Q: What surface of the target does the binder cover?

A: The target is a cupin domain-containing protein from Sporomusa. The 65-residue minibinder covers loops bearing both nonpolar and charged side chains, and reaches a histidine-rich patch along the neighboring strands. All structures and binding effects here are computed, so they are plausible estimates rather than measurements.

Q: The target sequence is: MSELKKKSSEGCLDLEQIPWENHLTAAGVKIKPYISRKEHCIDVTCMLVKVPPGVEVPEHIHANQDDVLFPLSGKAIMWIDGVGDFPLIPGVAVRVPKGVRHKIYGVREELLIHDVFFPALI

The starting binder is: NVVDFSDEELEEIIRNFYKKSKLSSIDSFSDKLVDFLKDELRTFLKENGGKLPTTKEMHDLFSLV

The predicted pose of the binder on its target:
């Protein structure tokens, strides 16, 4: 077993030990990928996402992934093309099919999201 | 015609996008995220006959969430 796959074989991850990183395009958004194709050799991406008040995740698509997410805490509004706008608050679970435009805005309390992509994004 | 870009060519395209968009340098990203950027761009180029993505398409390729 190579050193490159050592972390990917563990069944239990301490997310507090994984650093937050800047989102690639949305200024102010932080991401914490904790399961990825690159590091864990599995065709799913799981991450935490943190969006401060007044910050947005701009409108975009994922051409090849379903995007399944739910808030763990906070308040915002999510827009999905073909669905419209709805509150993004704990107790809401969202599936955005591949190729469907979406955005997150109206963040009133810091938003913490659990986000899953299938097939893996990262 | 299938076009294969070198890592250096992919990085140049990505760096130009980040400069044009006034985003942080890619040098601030972890290796895992830089690999993602290159893989997404490589896949796009293969699927589009080597035609570069527009700025909006680049934004979509690199967006997470």
């Amino acid at each position: 077993m190579s050193e490159l796959k050592k972390k990917s074989s563990e069944g239990c991850l301490d997310l507090e030990q994984i650093p937050w990183e800047n989102h690639l395009t949305a200024a102010g958004v932080k991401i914490k990928p904790y399961i990825s194709r690159k590091e864990h050799c599995i065709d799913v991406t799981c991450m935490l996402v943190k969006v401060p008040p007044g910050v947005e995740v701009p409108e975009h698509i994922h051409a090849n992934q379903d995007d399944v997410l739910f808030p763990l805490s906070g308040k915002a509004i999510m827009w999905i093309d073909g669905v419209g706008d709805f509150p993004l608050i704990p107790g809401v679970a969202v599936r955005v099919p591949k190729g469907v435009r979406h955005k997150i805005y109206g963040v009133r309390e810091e938003l913490l999201i659990h986000d899953v992509f299938f097939p893996a994004l990262i | 015609n299938v076009v294969d870009f070198s890592d250096e060519e992919l990085e140049e395209i990505i760096r130009n996008f980040y400069k044009k968009s006034k985003l942080s340098s890619i040098d601030s990203f972890s290796d895992k995220l830089v690999d993602f950027l290159k893989d997404e761009l490589r896949t796009f180029l293969k699927e589009n006959g080597g035609k570069l993505p527009t700025t909006k398409e680049m934004h979509d390729l690199f967006s997470l969430v």

Step 1 mutates the binder with p.Tyr18Phe/p.Lys32Arg/p.Leu64Ile. What happens?

A: Tyr18 hydrogen-bonds to the target's Leu24 backbone, Lys32 pairs with its Glu39, and Leu64 nestles against its Leu24, Met47, Leu121 and Ile122. The trio is predicted to diminish binding. No reliable pose emerges, leaving the cause unclear.

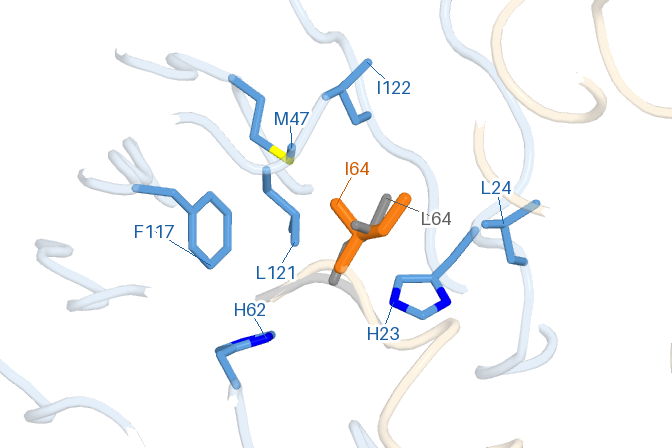
The p.Leu64Ile site, with the old side chain gray, the new one orange, and target residues, including Leu24, Met47 and Ile122, blue. These views use one predicted model apiece and draw its polar contacts as dashes; the text follows the consensus of the predictions, so the two can differ.

Q: And step 2, p.Lys32Leu/p.Glu40Gln?

A: Lys32 touches target Ile122 besides pairing with Glu39, while Glu40 grazes target Leu121. This is expected to enhance affinity and becomes the baseline, the design that further mutations build on. Leu32 gives up the salt bridge but lies against target Lys38, Glu39 and Ile122, so nonpolar packing may suit this spot. Gln40 keeps its marginal contact and could also contribute.

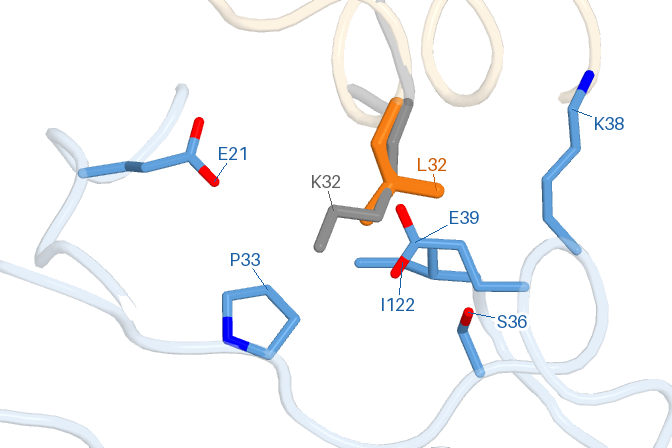
The p.Lys32Leu site with target Lys38, Glu39 and Ile122.

Q: What about step 3, p.Leu32Phe/p.Phe36Glu?

A: Leu32 has those new contacts, and Phe36, on the same helix, covers target Leu24, Leu121 and Ile122. The pair is computed to be highly unfavorable. The binder cannot be placed confidently, but a carboxylate probably suits that greasy patch poorly.

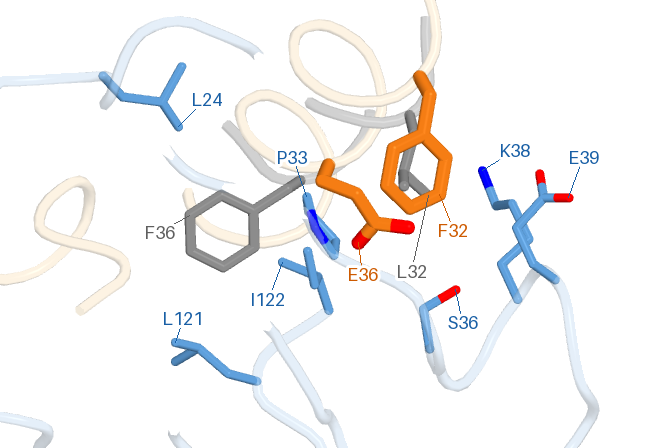
Mutations p.Leu32Phe/p.Phe36Glu with target Leu24, Leu121 and Ile122.

Q: Step 4 is p.Tyr18Ile/p.Leu64Phe. How does it fare?

A: Both old residues touch target Leu24, and Leu64's backbone also bonds to target His23. Affinity is expected to be greatly reduced. The pose is uncertain; perhaps a phenyl ring is too bulky at 64, or losing the ring at 18 matters.

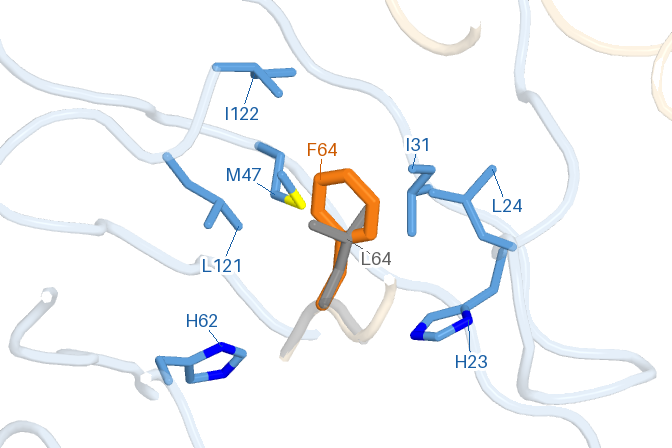
The p.Leu64Phe site with target His23, Leu24 and Met47.

Q: What does p.Leu23His/p.Phe36Tyr do in step 5?

A: Leu23, in a loop, brushes target Leu24 and Thr25, while Phe36 covers its nonpolar patch. These mutations are predicted to diminish binding. Binder His23 meets target Thr25 and bonds to the Ala27 backbone, and Tyr36 keeps the same partners, so the contacts don't explain the loss.

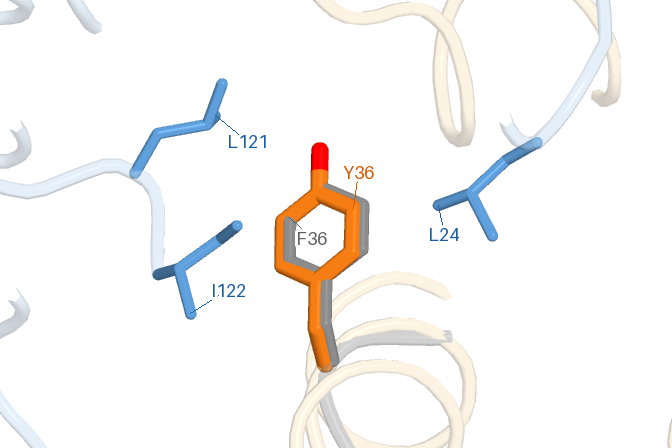
The p.Phe36Tyr site with target Leu24, Leu121 and Ile122.

Q: And step 6, p.Ser30Phe/p.Leu33His/p.Asp35Phe?

A: Ser30 hydrogen-bonds to the target's Glu21, Leu33 rests on its Glu21, Leu24 and Ile31, and Asp35 skims its Lys38. The result is computed to be strongly unfavorable, without a dependable pose. Removing a hydrogen-bonding side chain while making a packed position polar may be responsible.

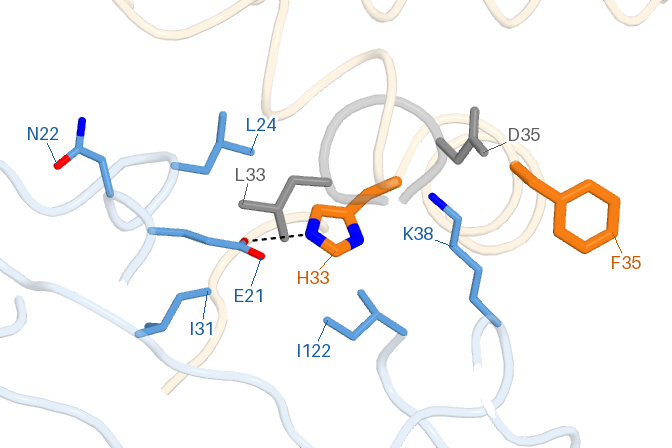
Mutations p.Leu33His/p.Asp35Phe with target Glu21, Ile31 and Lys38.

Q: Step 7 brings p.Ser21Met/p.Ser24Glu/p.Leu52Ile. What follows?

A: None of the old residues touches the target consistently. The set is predicted to boost binding and is carried forward. Glu24 hydrogen-bonds to target Asn22, plausibly thanks to its longer reach, and binder Phe17 now meets target Thr25. Met21 and Ile52 make no steady contact.

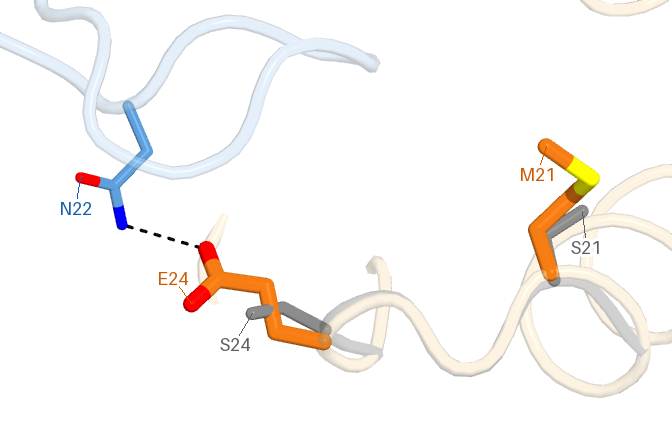
Mutations p.Ser24Glu/p.Ser21Met with target Asn22.

Q: How about step 8, p.Leu33Lys/p.Asp35Val/p.Gln40Leu?

A: Leu33 sits on the target's Glu21, Leu24 and Ile31, Asp35 now pairs with its Lys38, and Gln40 grazes its Leu121. This is expected to reduce affinity sharply. No trustworthy pose results, though placing a charge among nonpolar groups and removing a salt bridge are both plausible costs.

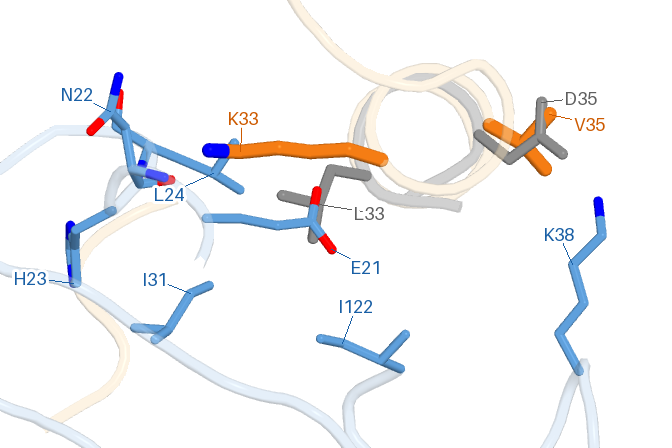
Mutations p.Leu33Lys/p.Asp35Val laid onto the earlier design's pose, with target Leu24, Ile31 and Lys38.

Q: And p.Asp60Met/p.Ser63Thr/p.Val65Asn in step 9?

A: Asp60 pairs with the target's Arg101, and Ser63 bonds to its Thr25. The terminal Val65 touches target Val49 and Val57, with backbone bonds to His60, His62 and His102. Binding is predicted to diminish greatly. Thr63 keeps its contacts, but Met60 disengages and Asn65 shifts to target His23, Asp115 and Phe117, suggesting that the tail has lost its anchor.

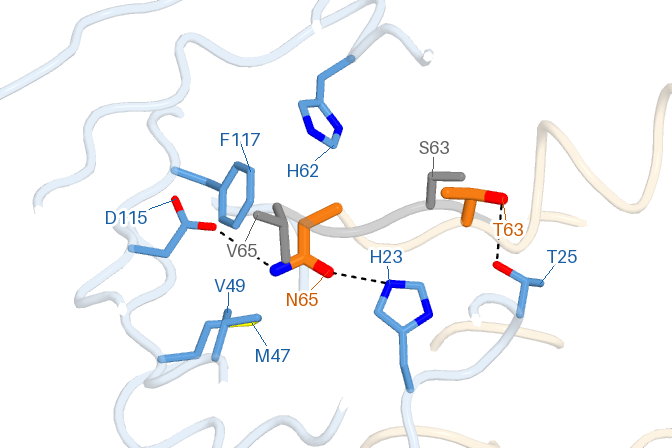
Mutations p.Val65Asn/p.Ser63Thr with target His23, Thr25 and Asp115.

Q: What comes of step 10, p.Glu11Leu/p.Tyr18Phe/p.Leu37Ala?

A: Glu11 has no steady partner, while Tyr18 and Leu37 touch target Leu24, the tyrosine also bonding to its backbone. The combination is computed to be favorable and becomes the baseline. Phe18 keeps the packing, Ala37 scarcely reaches, and Leu11 makes no lasting contact. Binder Phe29 gains target Asn22 and Phe62 gains target Leu24, though other contacts lapse, including Ser63's bond to target Thr25. The benefit may come from repacking.

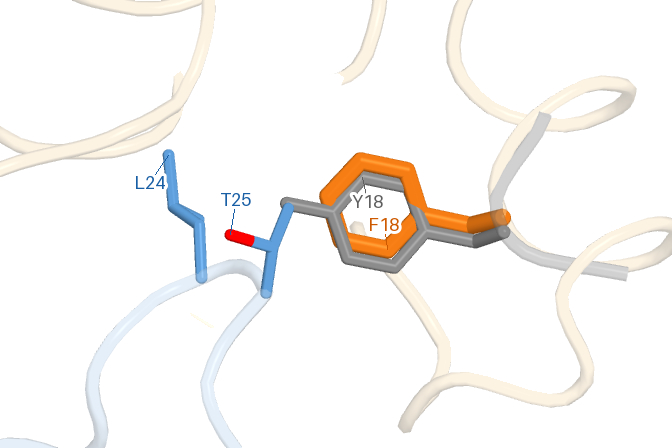
The p.Tyr18Phe site with target Leu24 and Thr25.

Q: And step 11, p.Ser30Lys/p.Phe36Arg/p.Asp60Ile?

A: Ser30 bonds to the target's Glu21, Phe36 covers its nonpolar patch, and Asp60 pairs with its Arg101. This is expected to reduce affinity severely, and the binder's placement is unresolved. A charge at 36 is again a suspect, but the other mutations also remove interacting groups.

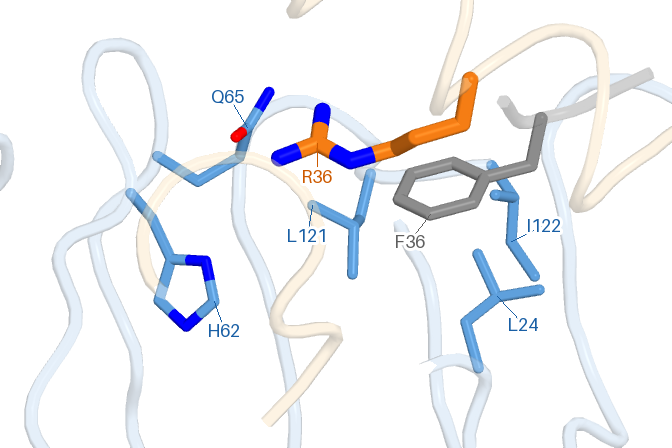
The p.Phe36Arg site with target Leu24, Leu121 and Ile122.

Q: Step 12 is p.Asp60Glu/p.Leu64His. What is the effect?

A: Asp60 contacts the target's His60, Ile61 and Arg101, and Leu64 its His23, Leu121 and Ile122. The pair is computed to be very unfavorable. Glu60 preserves the salt bridge, whereas His64 leaves target Leu121 and Ile122 for Leu24 and Ile31, and Val65 loses its bond to target His102. A displaced tail seems the likelier cause.

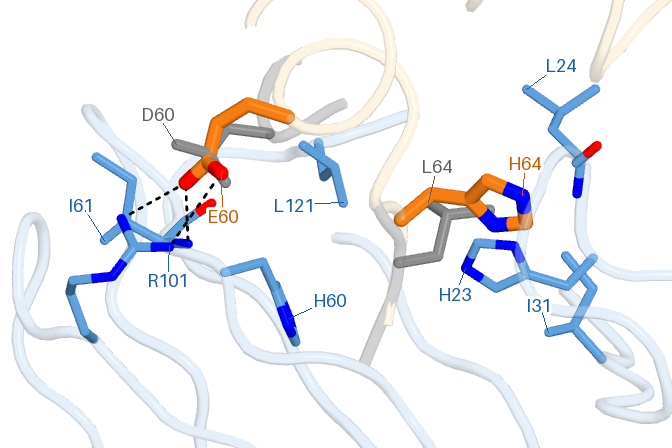
Mutations p.Leu64His/p.Asp60Glu with target Leu24, Ile31 and Arg101.

Q: What about step 13, p.Lys38Ile/p.His59Met?

A: Binder Lys38 has no regular contact, and His59, on the third helix, leans on target Thr25. The mutations are predicted to boost binding and join the baseline. Met59 still meets Thr25 and Ile38 finds no partner, so the contacts leave the gain unexplained.

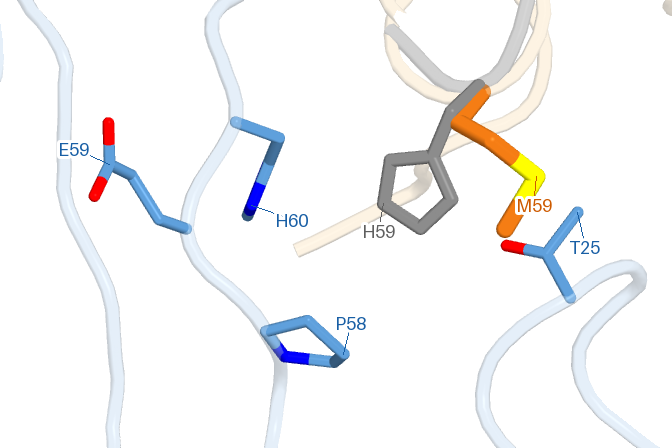
The p.His59Met site with target Thr25, Glu59 and His60.

Q: And p.Phe18Ala/p.Ser63Ala in step 14?

A: Phe18 rests on the target's Leu24, and Ser63 on its His60. Trimming both is expected to reduce affinity. Ala63 retains its contact while Ala18 does not, which points toward the missing ring.

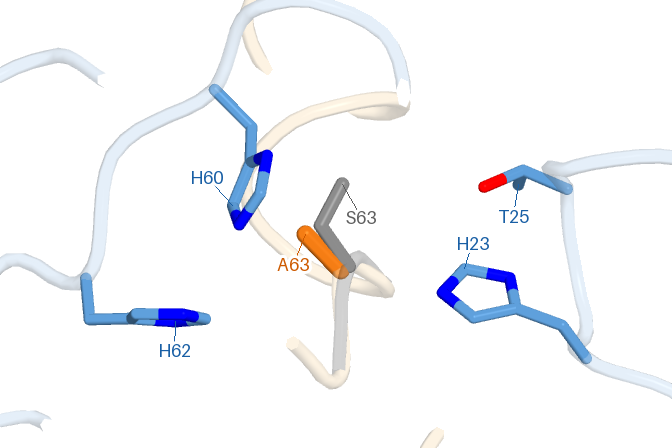
The p.Ser63Ala site with target Thr25, His60 and His62.

Q: How does step 15, p.Asp60His/p.Val65Ala, turn out?

A: Asp60 pairs with the target's Arg101, and Val65 sits against its Val49 and Val57. This is computed to be strongly unfavorable. The salt bridge disappears, and Ala65 loses target Val57 and the bond to His102. Either loss could matter.

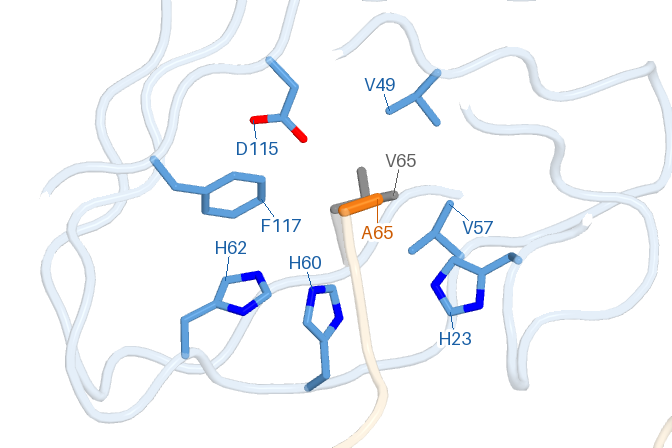
The p.Val65Ala site with target Val49, Val57 and His62.

Q: And step 16, p.Asp35Gln/p.Lys56Glu?

A: Asp35 pairs with the target's Lys38, while Lys56 lies near its like-charged Arg101. Predicted binding is essentially unchanged, so the baseline stays. Glu56 forms a salt bridge to Arg101, and binder Asp39 takes over the one Gln35 gives up. These changes may offset each other or simply matter little.

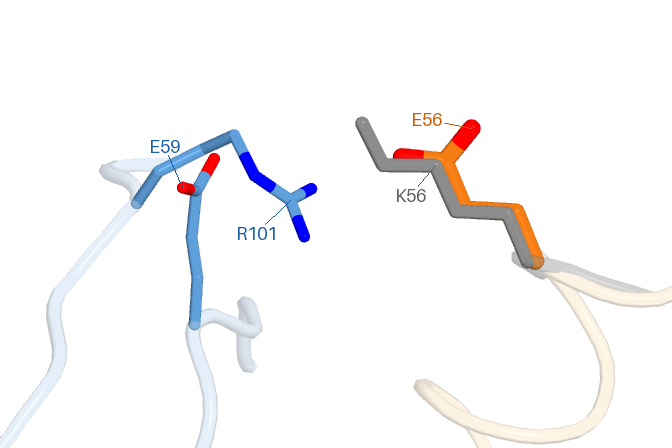
The p.Lys56Glu site with target Glu59 and Arg101.

Q: What does step 17, p.Phe29Met/p.Leu32Trp, do?

A: Phe29 touches the target's Asn22 and Leu24, and Leu32 its Pro33, Lys38, Glu39 and Ile122. The pair is predicted to diminish binding markedly. Met29 keeps only Leu24, and Trp32 takes target Glu21 and Ile31 from binder Leu33, suggesting that the large ring crowds its neighbor.

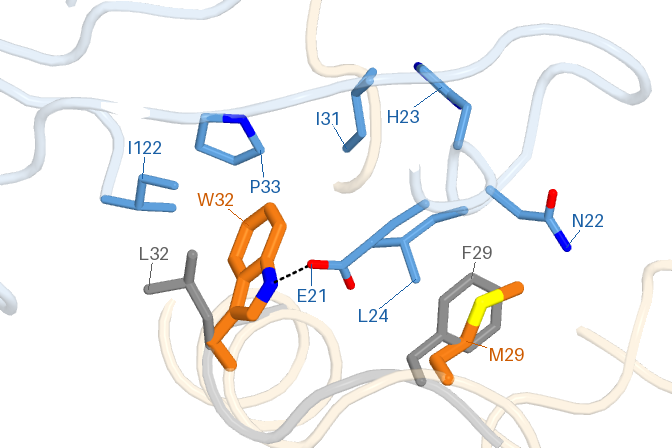
Mutations p.Leu32Trp/p.Phe29Met with target Glu21, Leu24 and Ile31.

Q: Which design is best overall?

A: The one combining steps 2, 7, 10 and 13, which together are expected to enhance affinity greatly over the start: NVVDFSDEELLEIIRNFFKKMKLESIDSFSDLLVDFAIDQLRTFLKENGGKIPTTKEMMDLFSLV

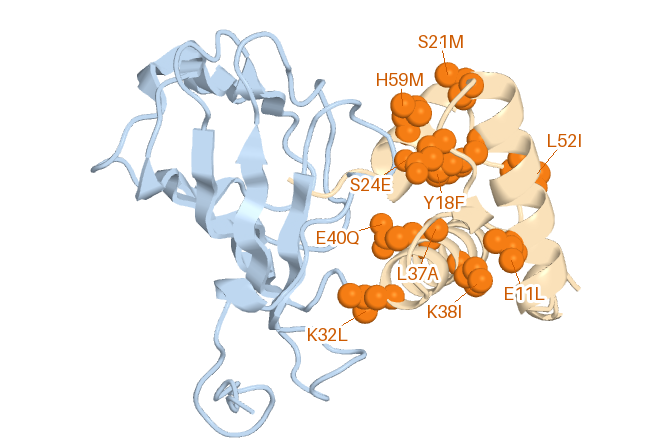
The final complex, with the target pale blue, the binder pale orange, and side chains that differ from the start as orange spheres.

Q: What does this target want from a binder?

A: Mutations came in groups, so individual preferences are inferred. The predictions favor nonpolar cover over the target's Leu24, Ile31, Leu121 and Ile122: phenylalanine at binder positions 18, 29 and 36, and leucine at 32, 33 and 64. They also favor a terminal Val65, its side chain against target Val49 and Val57 and its backbone bonded to the histidines. Around that core, they favor an acid at 60 for target Arg101, Ser30 for target Glu21, and Glu24 for target Asn22.

They argue against charge at binder positions 33 and 36, aromatic bulk at 32, shrinking Phe18, and replacing Leu64 or Val65.